Scientist: Which surface of MerP, the mercury-binding protein of a MerTP family permease from Actinomycetota, does this antibody Fv cover?

The target is: MSEFTADGTDRTTTLKISGLTCEHCVAHVTEELEALPGVKNVSVILNKGGQSVATVVSDVVVDDAALAAAVDEAGDYVLDAVERDAV

The starting design is: VH: QVQLVQSGAEVKKPGSSVKVSCKASGGNFDSDAISWVRQAPGQGLEYLGYIIAYSGYANYNEKFKGRVTITADKSTSTAYMELSSLRSEDTAVYYCARAKAGDDSNPFNLRVWGQGTMVTVSS VL: DVVMTQSPLSLPVTLGQPASISCRSSQSLVSSNGRTYLNWFQQRPGQSPRRLIYKVSRRTSGVPDRFSGSGSGTDFTLKISRVEAEDVGVYYCMQGTHEPPTFGQGTKLEIK

This is the structural model for those sequences.
């Protein structure tokens, strides 16, 4: 399929997050990111002692402030980087 | 959408016990810290204690230690608070409240609150 | 226990005017991890408390931007830039840095 839908393009945004230590941390981050408007899917790869990676699939642009607020609500984590892919 | 729904109002006699339930829906209960807070009529808020759902670890305000027991049932996503040896000054609305549980989350960040359960202790 | 002292306890305010509530703790609320777990709750008449602010200054999703929190160490402030009729209720600060968590006495906001 070569065409986007009329209401947006699925976007993949990659978050680098430090401070995650366990599977409950993954659940916290997943819950808060999934609650953001337009988010369709979230997956988190835990990397204890380093930067964990959250992949956020959405049909709208989710701005940096909203992403940072969701991560901060999830726990004592730090959003280190936001990387956006073009579709 | 996380919601907390508490059991109904209770009228108790002094010296008896009450057990209030707090059922969570939405979210992941296993990742919860559930706190209990009470408010006597016309008064402020008073913290009773909490439970970490995934471990069953409970901790109590020393003022109530020995009279309060907090438990959780992961299979029903329900937390319970039992207060024994009731006195008239225990008359209050009892709230449960949810925060995230884990080594890197403060369990006292009480974002979601139940509707409250009125407990009246009278002879 | 950490004592949380609110001022004023009663706060009559004219609609559209600013309001400010002070909260002072008997100990520093800075945790060993450098974070400060100072929260503000609003309780409208007949309702459960609602979290307005967490970690001193972070606004809960859905809370209007006329609410702001500030402070550090032992001294904290909740400000409402322009009071609206829906803001009537009791406001509580709470510390979650030290066990047990403790609340201020509450500040009753009324429209005069």
């Amino acid at each position: 399929m070569s065409e986007f839908t009329a209401d947006g393009t699925d976007r993949t945004t990659t978050l680098k997050i430090s401070g995650l230590t366990c599977e409950h941390c993954v659940a916290h981050v997943t819950e808060e990111l999934e609650a953001l408007p337009g988010v369709k899917n979230v997956s988190v790869i835990l990397n204890k002692g380093g930067q964990s990676v959250a992949t956020v699939v959405s049909d709208v642009v989710v701005d940096d402030a909203a992403l940072a607020a969701a991560v901060d609500e999830a726990g004592d984590y730090v959003l280190d980087a936001v990387e956006r892919d073009a579709v | 959408q996380v919601q907390l729904v508490q059991s109904g109002a209770e009228v108790k006699k002094p010296g008896s016990s009450v057990k209030v339930s707090c059922k969570a829906s939405g979210g992941n209960f296993d990742s919860d810290a559930i706190s209990w807070v009470r408010q006597a009529p016309g008064q402020g808020l008073e913290y009773l204690g909490y439970i970490i759902a995934y471990s069953g670890y409970a901790n109590y305000n020393e003022k109530f230690k020995g009279r309060v027991t907090i438990t959780a049932d992961k299979s029903t996503s329900t937390a319970y608070m039992e207060l024994s040896s009731l006195r008239s000054e225990d008359t209050a609305v009892y709230y449960c409240a949810r925060a995230k549980a884990g080594d890197d989350s403060n369990p006292f960040n009480l974002r979601v609150w139940g509707q409250g359960t009125m407990v009246t202790v009278s002879s | 226990d950490v004592v949380m002292t609110q001022s004023p306890l009663s706060l009559p305010v004219t609609l559209g005017q600013p309001a400010s509530i002070s909260c002072r703790s008997s100990q520093s609320l800075v945790s060993s991890n450098g974070r400060t777990y100072l929260n503000w709750f609003q309780q409208r008449p007949g309702q459960s408390p609602r979290r307005l602010i967490y970690k001193v200054s972070r606004r809960t999703s859905g809370v209007p931007d006329r609410f702001s929190g500030s402070g550090s160490g032992t001294d904290f402030t909740l400000k409402i830039s322009r009071v609206e009729a829906e803001d009537v209720g009791v406001y509580y600060c709470m510390q979650g840095t030290h066990e047990p968590p403790t609340f201020g006495q509450g500040t009753k906001l009324e429209i005069k």

Colleague: It covers two helical stretches and their neighbouring loops, from T21 to E32 and from A69 to Y77. These include the histidines H24 and H28 and the acidic E31, E32, D72, E73 and D76. The structures and binding effects are computed, not measured, and could be mistaken. Numbering runs sequentially along each chain, and I mark antibody residues VH or VL.

Scientist: Should VH D103P, in CDR-H3, be considered a gain-of-binding mutation?

Colleague: Yes, it is predicted to gain binding. The aspartate has no stable contact with the target, whereas proline rests against target C22. Elsewhere, VH S31 meets target H24, and VL Y54 loses a hydrogen bond to target E73. Proline may help by stiffening the loop and removing a negative charge near an acidic surface. This design becomes the incumbent, the one to beat.

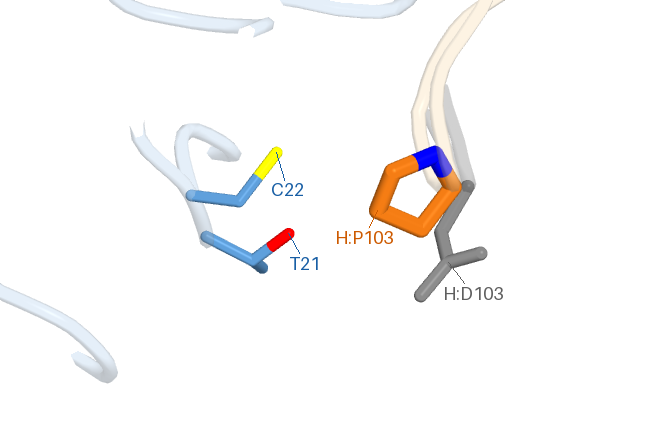
VH D103P beside target T21 and C22, with the old side chain gray, the new one orange and target residues blue. The close-ups each come from a single predicted structure, whose polar contacts are dashed; the text goes by what most predictions agree on, which may be fewer bonds.

Scientist: Assume VH A101Q is introduced in the same loop. Is binding predicted to drop?

Colleague: Yes, it is predicted to drop sharply. The alanine's backbone hydrogen-bonds to target H28. With glutamine, the binding arrangement is too uncertain to describe, so I can only infer that a longer side chain doesn't fit. The incumbent stays.

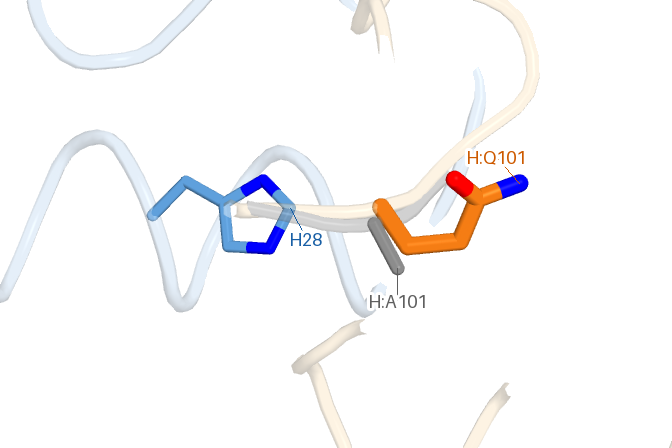
VH A101Q beside target H28.

Scientist: Is binding lower or higher after VH N28I together with VH S105T?

Colleague: Neither; it is predicted to be essentially the same. In CDR-H1, the asparagine only grazes target A27 and E31, while isoleucine sits against A27. In CDR-H3, serine's hydrogen bond to target H28 gives way to threonine's with target Y77, and VH D104 loses contacts with target T21, C25 and Y77. Gains and losses may cancel, and the pair is not adopted.

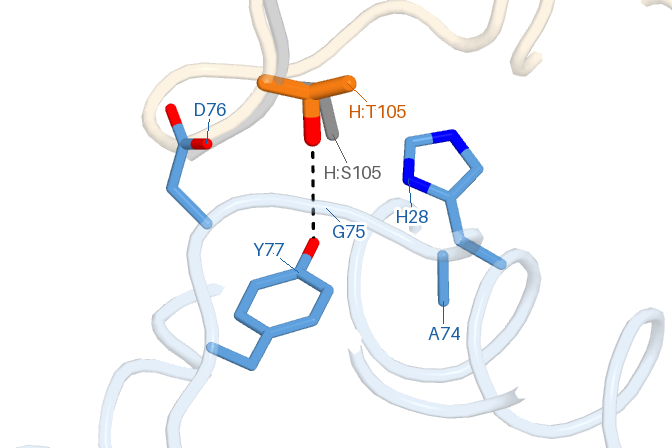
VH S105T near target H28, A74 and Y77.

Scientist: Does VH S105T paired with VH R111K, also in CDR-H3, count as a gain?

Colleague: Yes, modelled binding improves. Threonine here leans against target H28 in place of serine's hydrogen bond. Lysine keeps arginine's salt bridges to target E32 and E73, along with its packing against E73. These small differences don't clearly explain the gain, and neither mutation can be credited alone. Both enter the incumbent.

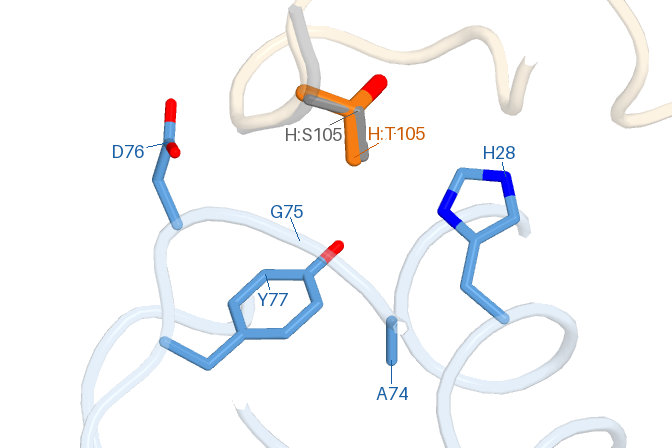
VH S105T with target H28 and A74 through Y77.

Scientist: Suppose VL R58E is introduced in CDR-L2. Is binding expected to fall?

Colleague: Yes, it is expected to fall a long way. Arginine lies against target D72 and forms a salt bridge with it. Glutamate still touches that aspartate, but now negative charge faces negative charge, and repulsion is the likely cost. The arginine stays.

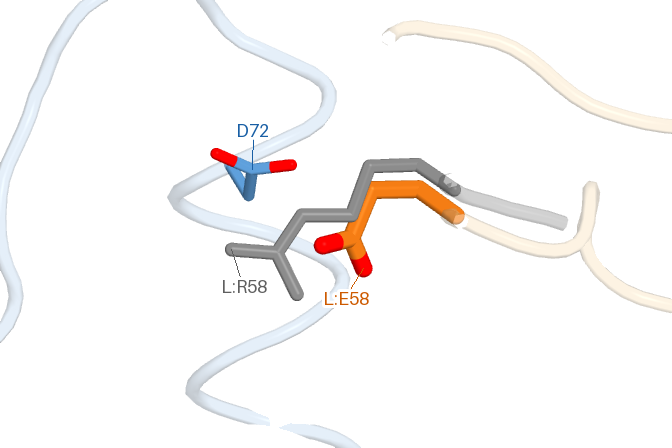
VL R58E beside target D72.

Scientist: Is binding lower or higher after VH D104Y in CDR-H3?

Colleague: Lower, by prediction. Tyrosine preserves the packing against target T21 and Y77 and the backbone-to-backbone hydrogen bond with target D76. It loses aspartate's hydrogen bond to T21 and its contact with target C25, which VH P103 now touches. The ring may be too bulky for this spot, and the incumbent holds.

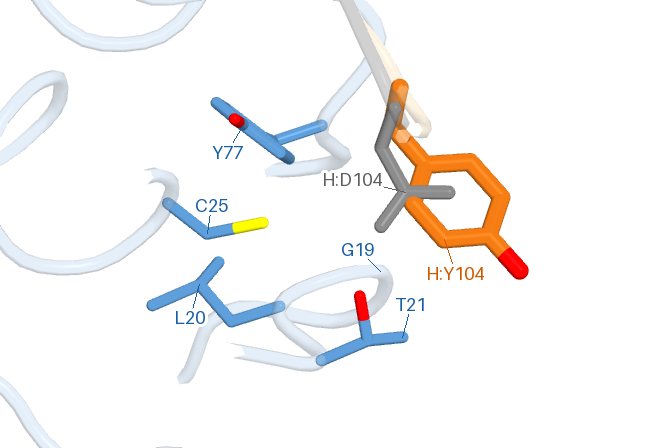
VH D104Y near target T21, C25 and Y77.

Scientist: Should VH Y54F, in CDR-H2, be considered a gain-of-binding mutation?

Colleague: No, its predicted effect is neutral. Either ring rests against target H24, which suggests that tyrosine's hydroxyl adds little here. The incumbent keeps tyrosine.

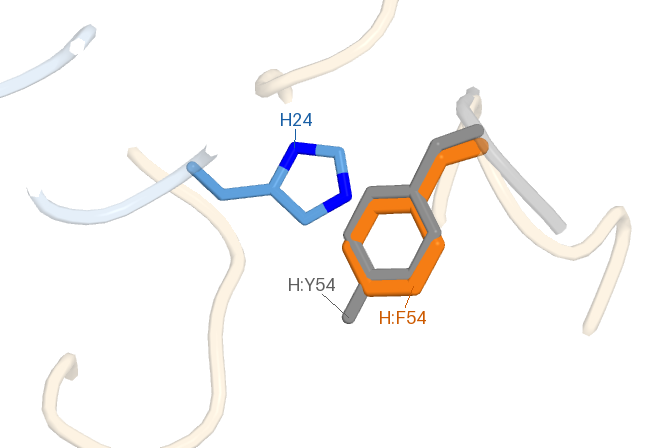
VH Y54F beside target H24.

Scientist: Assume VL Y54K is introduced, in the other chain's framework. Is binding predicted to drop?

Colleague: Yes, a drop is predicted. Tyrosine lies across target D72 and E73, hydrogen-bonding to the first and to the backbone of the second. Lysine engages only D72, though it adds a salt bridge. VH T105 also loses touch with target H28, and VL K55 loses its hydrogen bond to the backbone of target G75. A matching charge apparently cannot replace the ring's broader fit, so tyrosine stays.

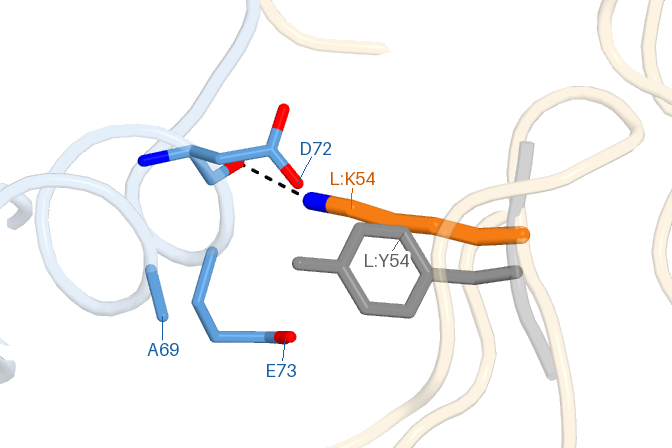
VL Y54K near target A69, D72 and E73.

Scientist: Is binding lower or higher after VH D104G?

Colleague: Higher, the prediction says. Glycine gives up aspartate's contacts with target T21, C25 and Y77, keeping only the backbone hydrogen bond with target D76. VH T105 also comes away from target H28. Lost contacts don't explain a gain, but glycine may let the backbone settle while removing a negative charge near D76. Tyrosine removes that charge too, so small size or flexibility probably matters. This is the new incumbent.

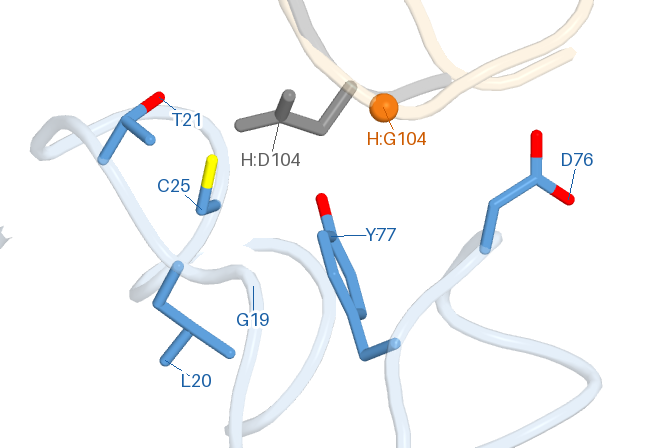
VH D104G near target T21, C25, D76 and Y77.

Scientist: Does VH K100S, in CDR-H3, count as a gain?

Colleague: No, it brings a large predicted loss. Lysine lies against target H28, E32 and A74 and forms salt bridges with target E31 and E32. Serine retains only the H28 contact. The backbone hydrogen bonds from VH A101 to target H28 and from VH G104 to target D76 also disappear, and new contacts by VH D32 and VH T105 don't compensate. Lysine seems both to match the acids and to position the loop, and it stays.

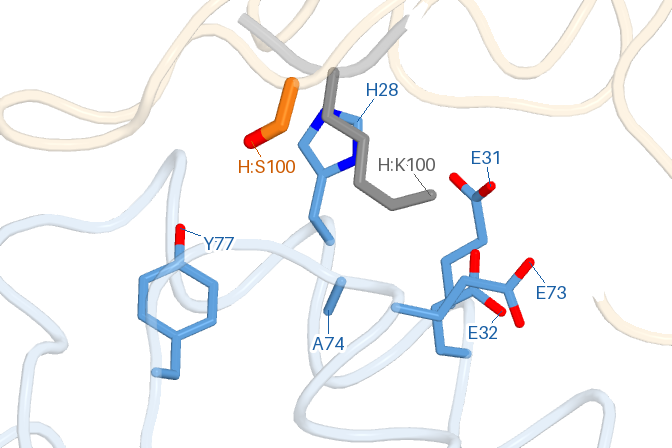
VH K100S near target H28, E31, E32 and A74.

Scientist: Suppose VL R35K is introduced in CDR-L1. Is binding expected to fall?

Colleague: No, it is expected to stay level. Lysine still touches target D76 but lacks arginine's salt bridge and its hydrogen bond to that residue's backbone. Those bonds may add little because VL K55 also pairs with D76. The incumbent is unchanged.

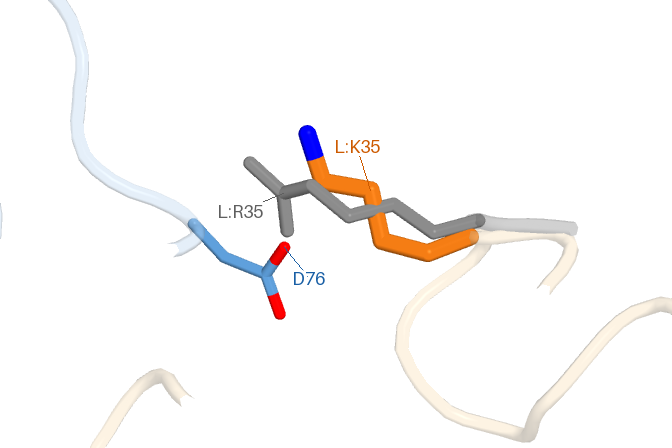
VL R35K beside target D76.

Scientist: Is binding lower or higher after VH K111D together with VL S31N?

Colleague: Computed binding is lower. Lysine's salt bridges to target E32 and E73 vanish, and aspartate sits near the like charges of target E31 and E32. VH D32 also ends up near E31, while VL S61 gains a hydrogen bond to E73. VL position 31, in CDR-L1, makes no lasting contact either way. The charge reversal is the likelier cause, though it isn't isolated, and neither mutation is kept.

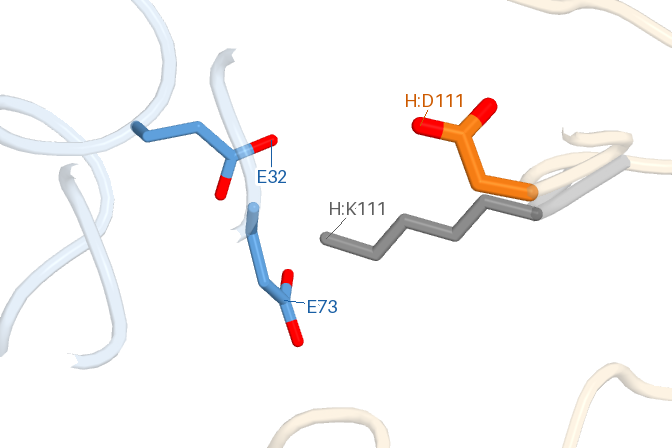
VH K111D near target E32 and E73.

Scientist: Should VL Y37F, in CDR-L1, be considered a gain-of-binding mutation?

Colleague: No, predicted binding is about the same. Tyrosine touches and hydrogen-bonds to target D76, while phenylalanine has no consistent contact. VL R35 loses its hydrogen bond to the D76 backbone, and VL Y54 its packing against target D72. The contacts don't explain why this costs so little. The incumbent stands.

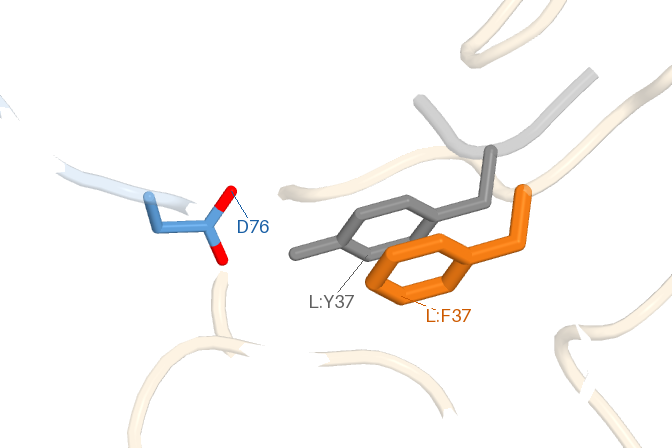
VL Y37F beside target D76.

Scientist: Assume VL Y37N is introduced instead. Is binding predicted to drop?

Colleague: No, it is predicted to hold level. Asparagine also lets go of target D76, and VL R35 again loses its bond to that backbone. Taken with phenylalanine, this suggests that neither the hydroxyl nor the ring is essential. With no gain, tyrosine remains.

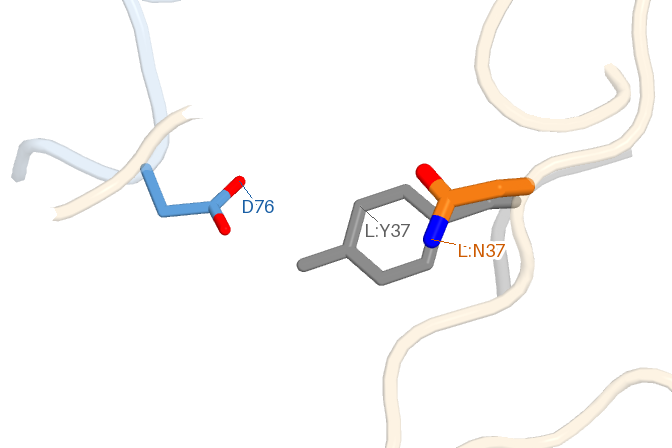
VL Y37N beside target D76.

Scientist: Is binding lower or higher after VH K100R?

Colleague: Lower, as modelled. Arginine keeps the salt bridges to target E31 and E32 and the packing against target H28 and E32, but loses lysine's contact with target A74. It fares better than serine, so charge probably matters, yet its broad, flat tip may fit less well than lysine's small one. The incumbent keeps lysine.

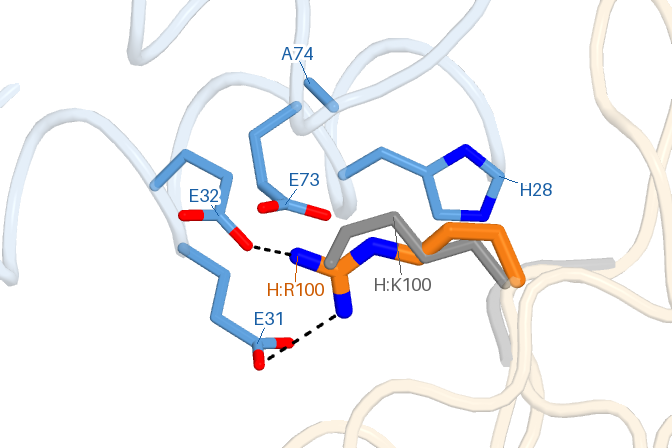
VH K100R near target H28, E31, E32 and A74.

Scientist: Does VL K55V, in CDR-L2, count as a gain?

Colleague: No, it is predicted to lose a great deal of binding. Lysine bridges target D72 and D76, whereas the short, uncharged valine makes no stable contact. VH K111 also loses its salt bridge to target E73, and VL R35 and VL Y37 lose some of their hold on D76. The lysine may anchor this whole side of the interface, and it is retained.

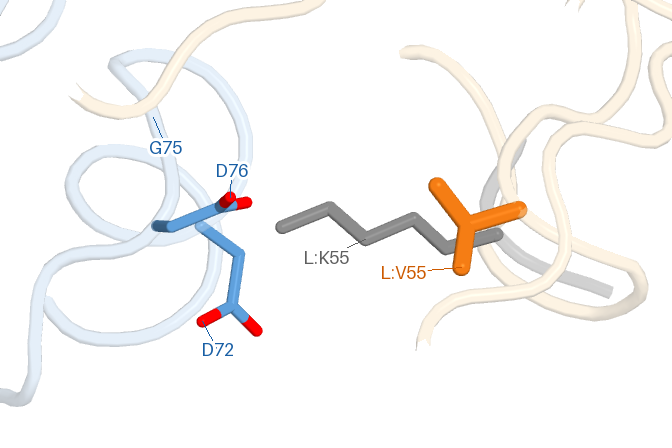
VL K55V near target D72, G75 and D76.

Scientist: Which design is best overall?

Colleague: The incumbent carrying VH D103P, D104G, S105T and R111K, with VL unchanged. It is predicted to bind far better than the start, with moderate confidence in the modelled interface.

Its sequence is: VH: QVQLVQSGAEVKKPGSSVKVSCKASGGNFDSDAISWVRQAPGQGLEYLGYIIAYSGYANYNEKFKGRVTITADKSTSTAYMELSSLRSEDTAVYYCARAKAGPGTNPFNLKVWGQGTMVTVSS VL: DVVMTQSPLSLPVTLGQPASISCRSSQSLVSSNGRTYLNWFQQRPGQSPRRLIYKVSRRTSGVPDRFSGSGSGTDFTLKISRVEAEDVGVYYCMQGTHEPPTFGQGTKLEIK

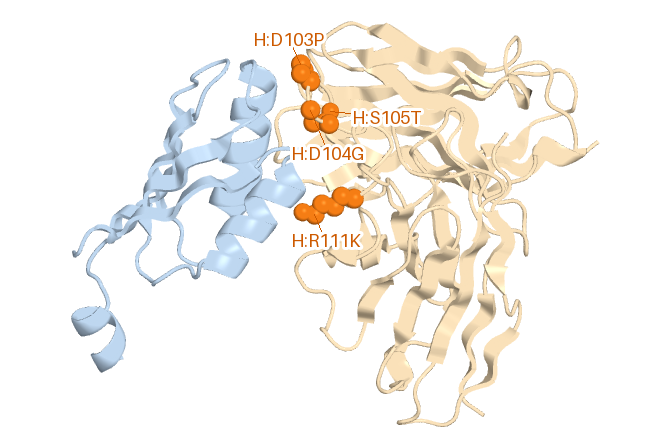
The whole final complex, with the target pale blue, the binder pale orange and side chains that differ from the start as orange spheres.

Scientist: So what does this target want from a binder?

Colleague: The predictions favor well-placed positive charges facing its acids: VH K100 at target E31 and E32, VH K111 at target E32 and E73, VL K55 at target D72 and D76, and VL R58 at D72. Shape counts too, since lysine is preferred to arginine at VH 100, and tyrosine to lysine at VL 54.

In CDR-H3 they favor compact residues: VH A101 and VH G104 making backbone hydrogen bonds to target H28 and D76 respectively, and VH P103 against target C22. There is more freedom at VH 54, where either tyrosine or phenylalanine serves, at VL 35, which accepts lysine, and at VL 37, which accepts phenylalanine or asparagine.

They argue against acidic side chains facing the target's acids, short neutral replacements for VH K100 or VL K55, and added bulk at VH 101 or VH 104.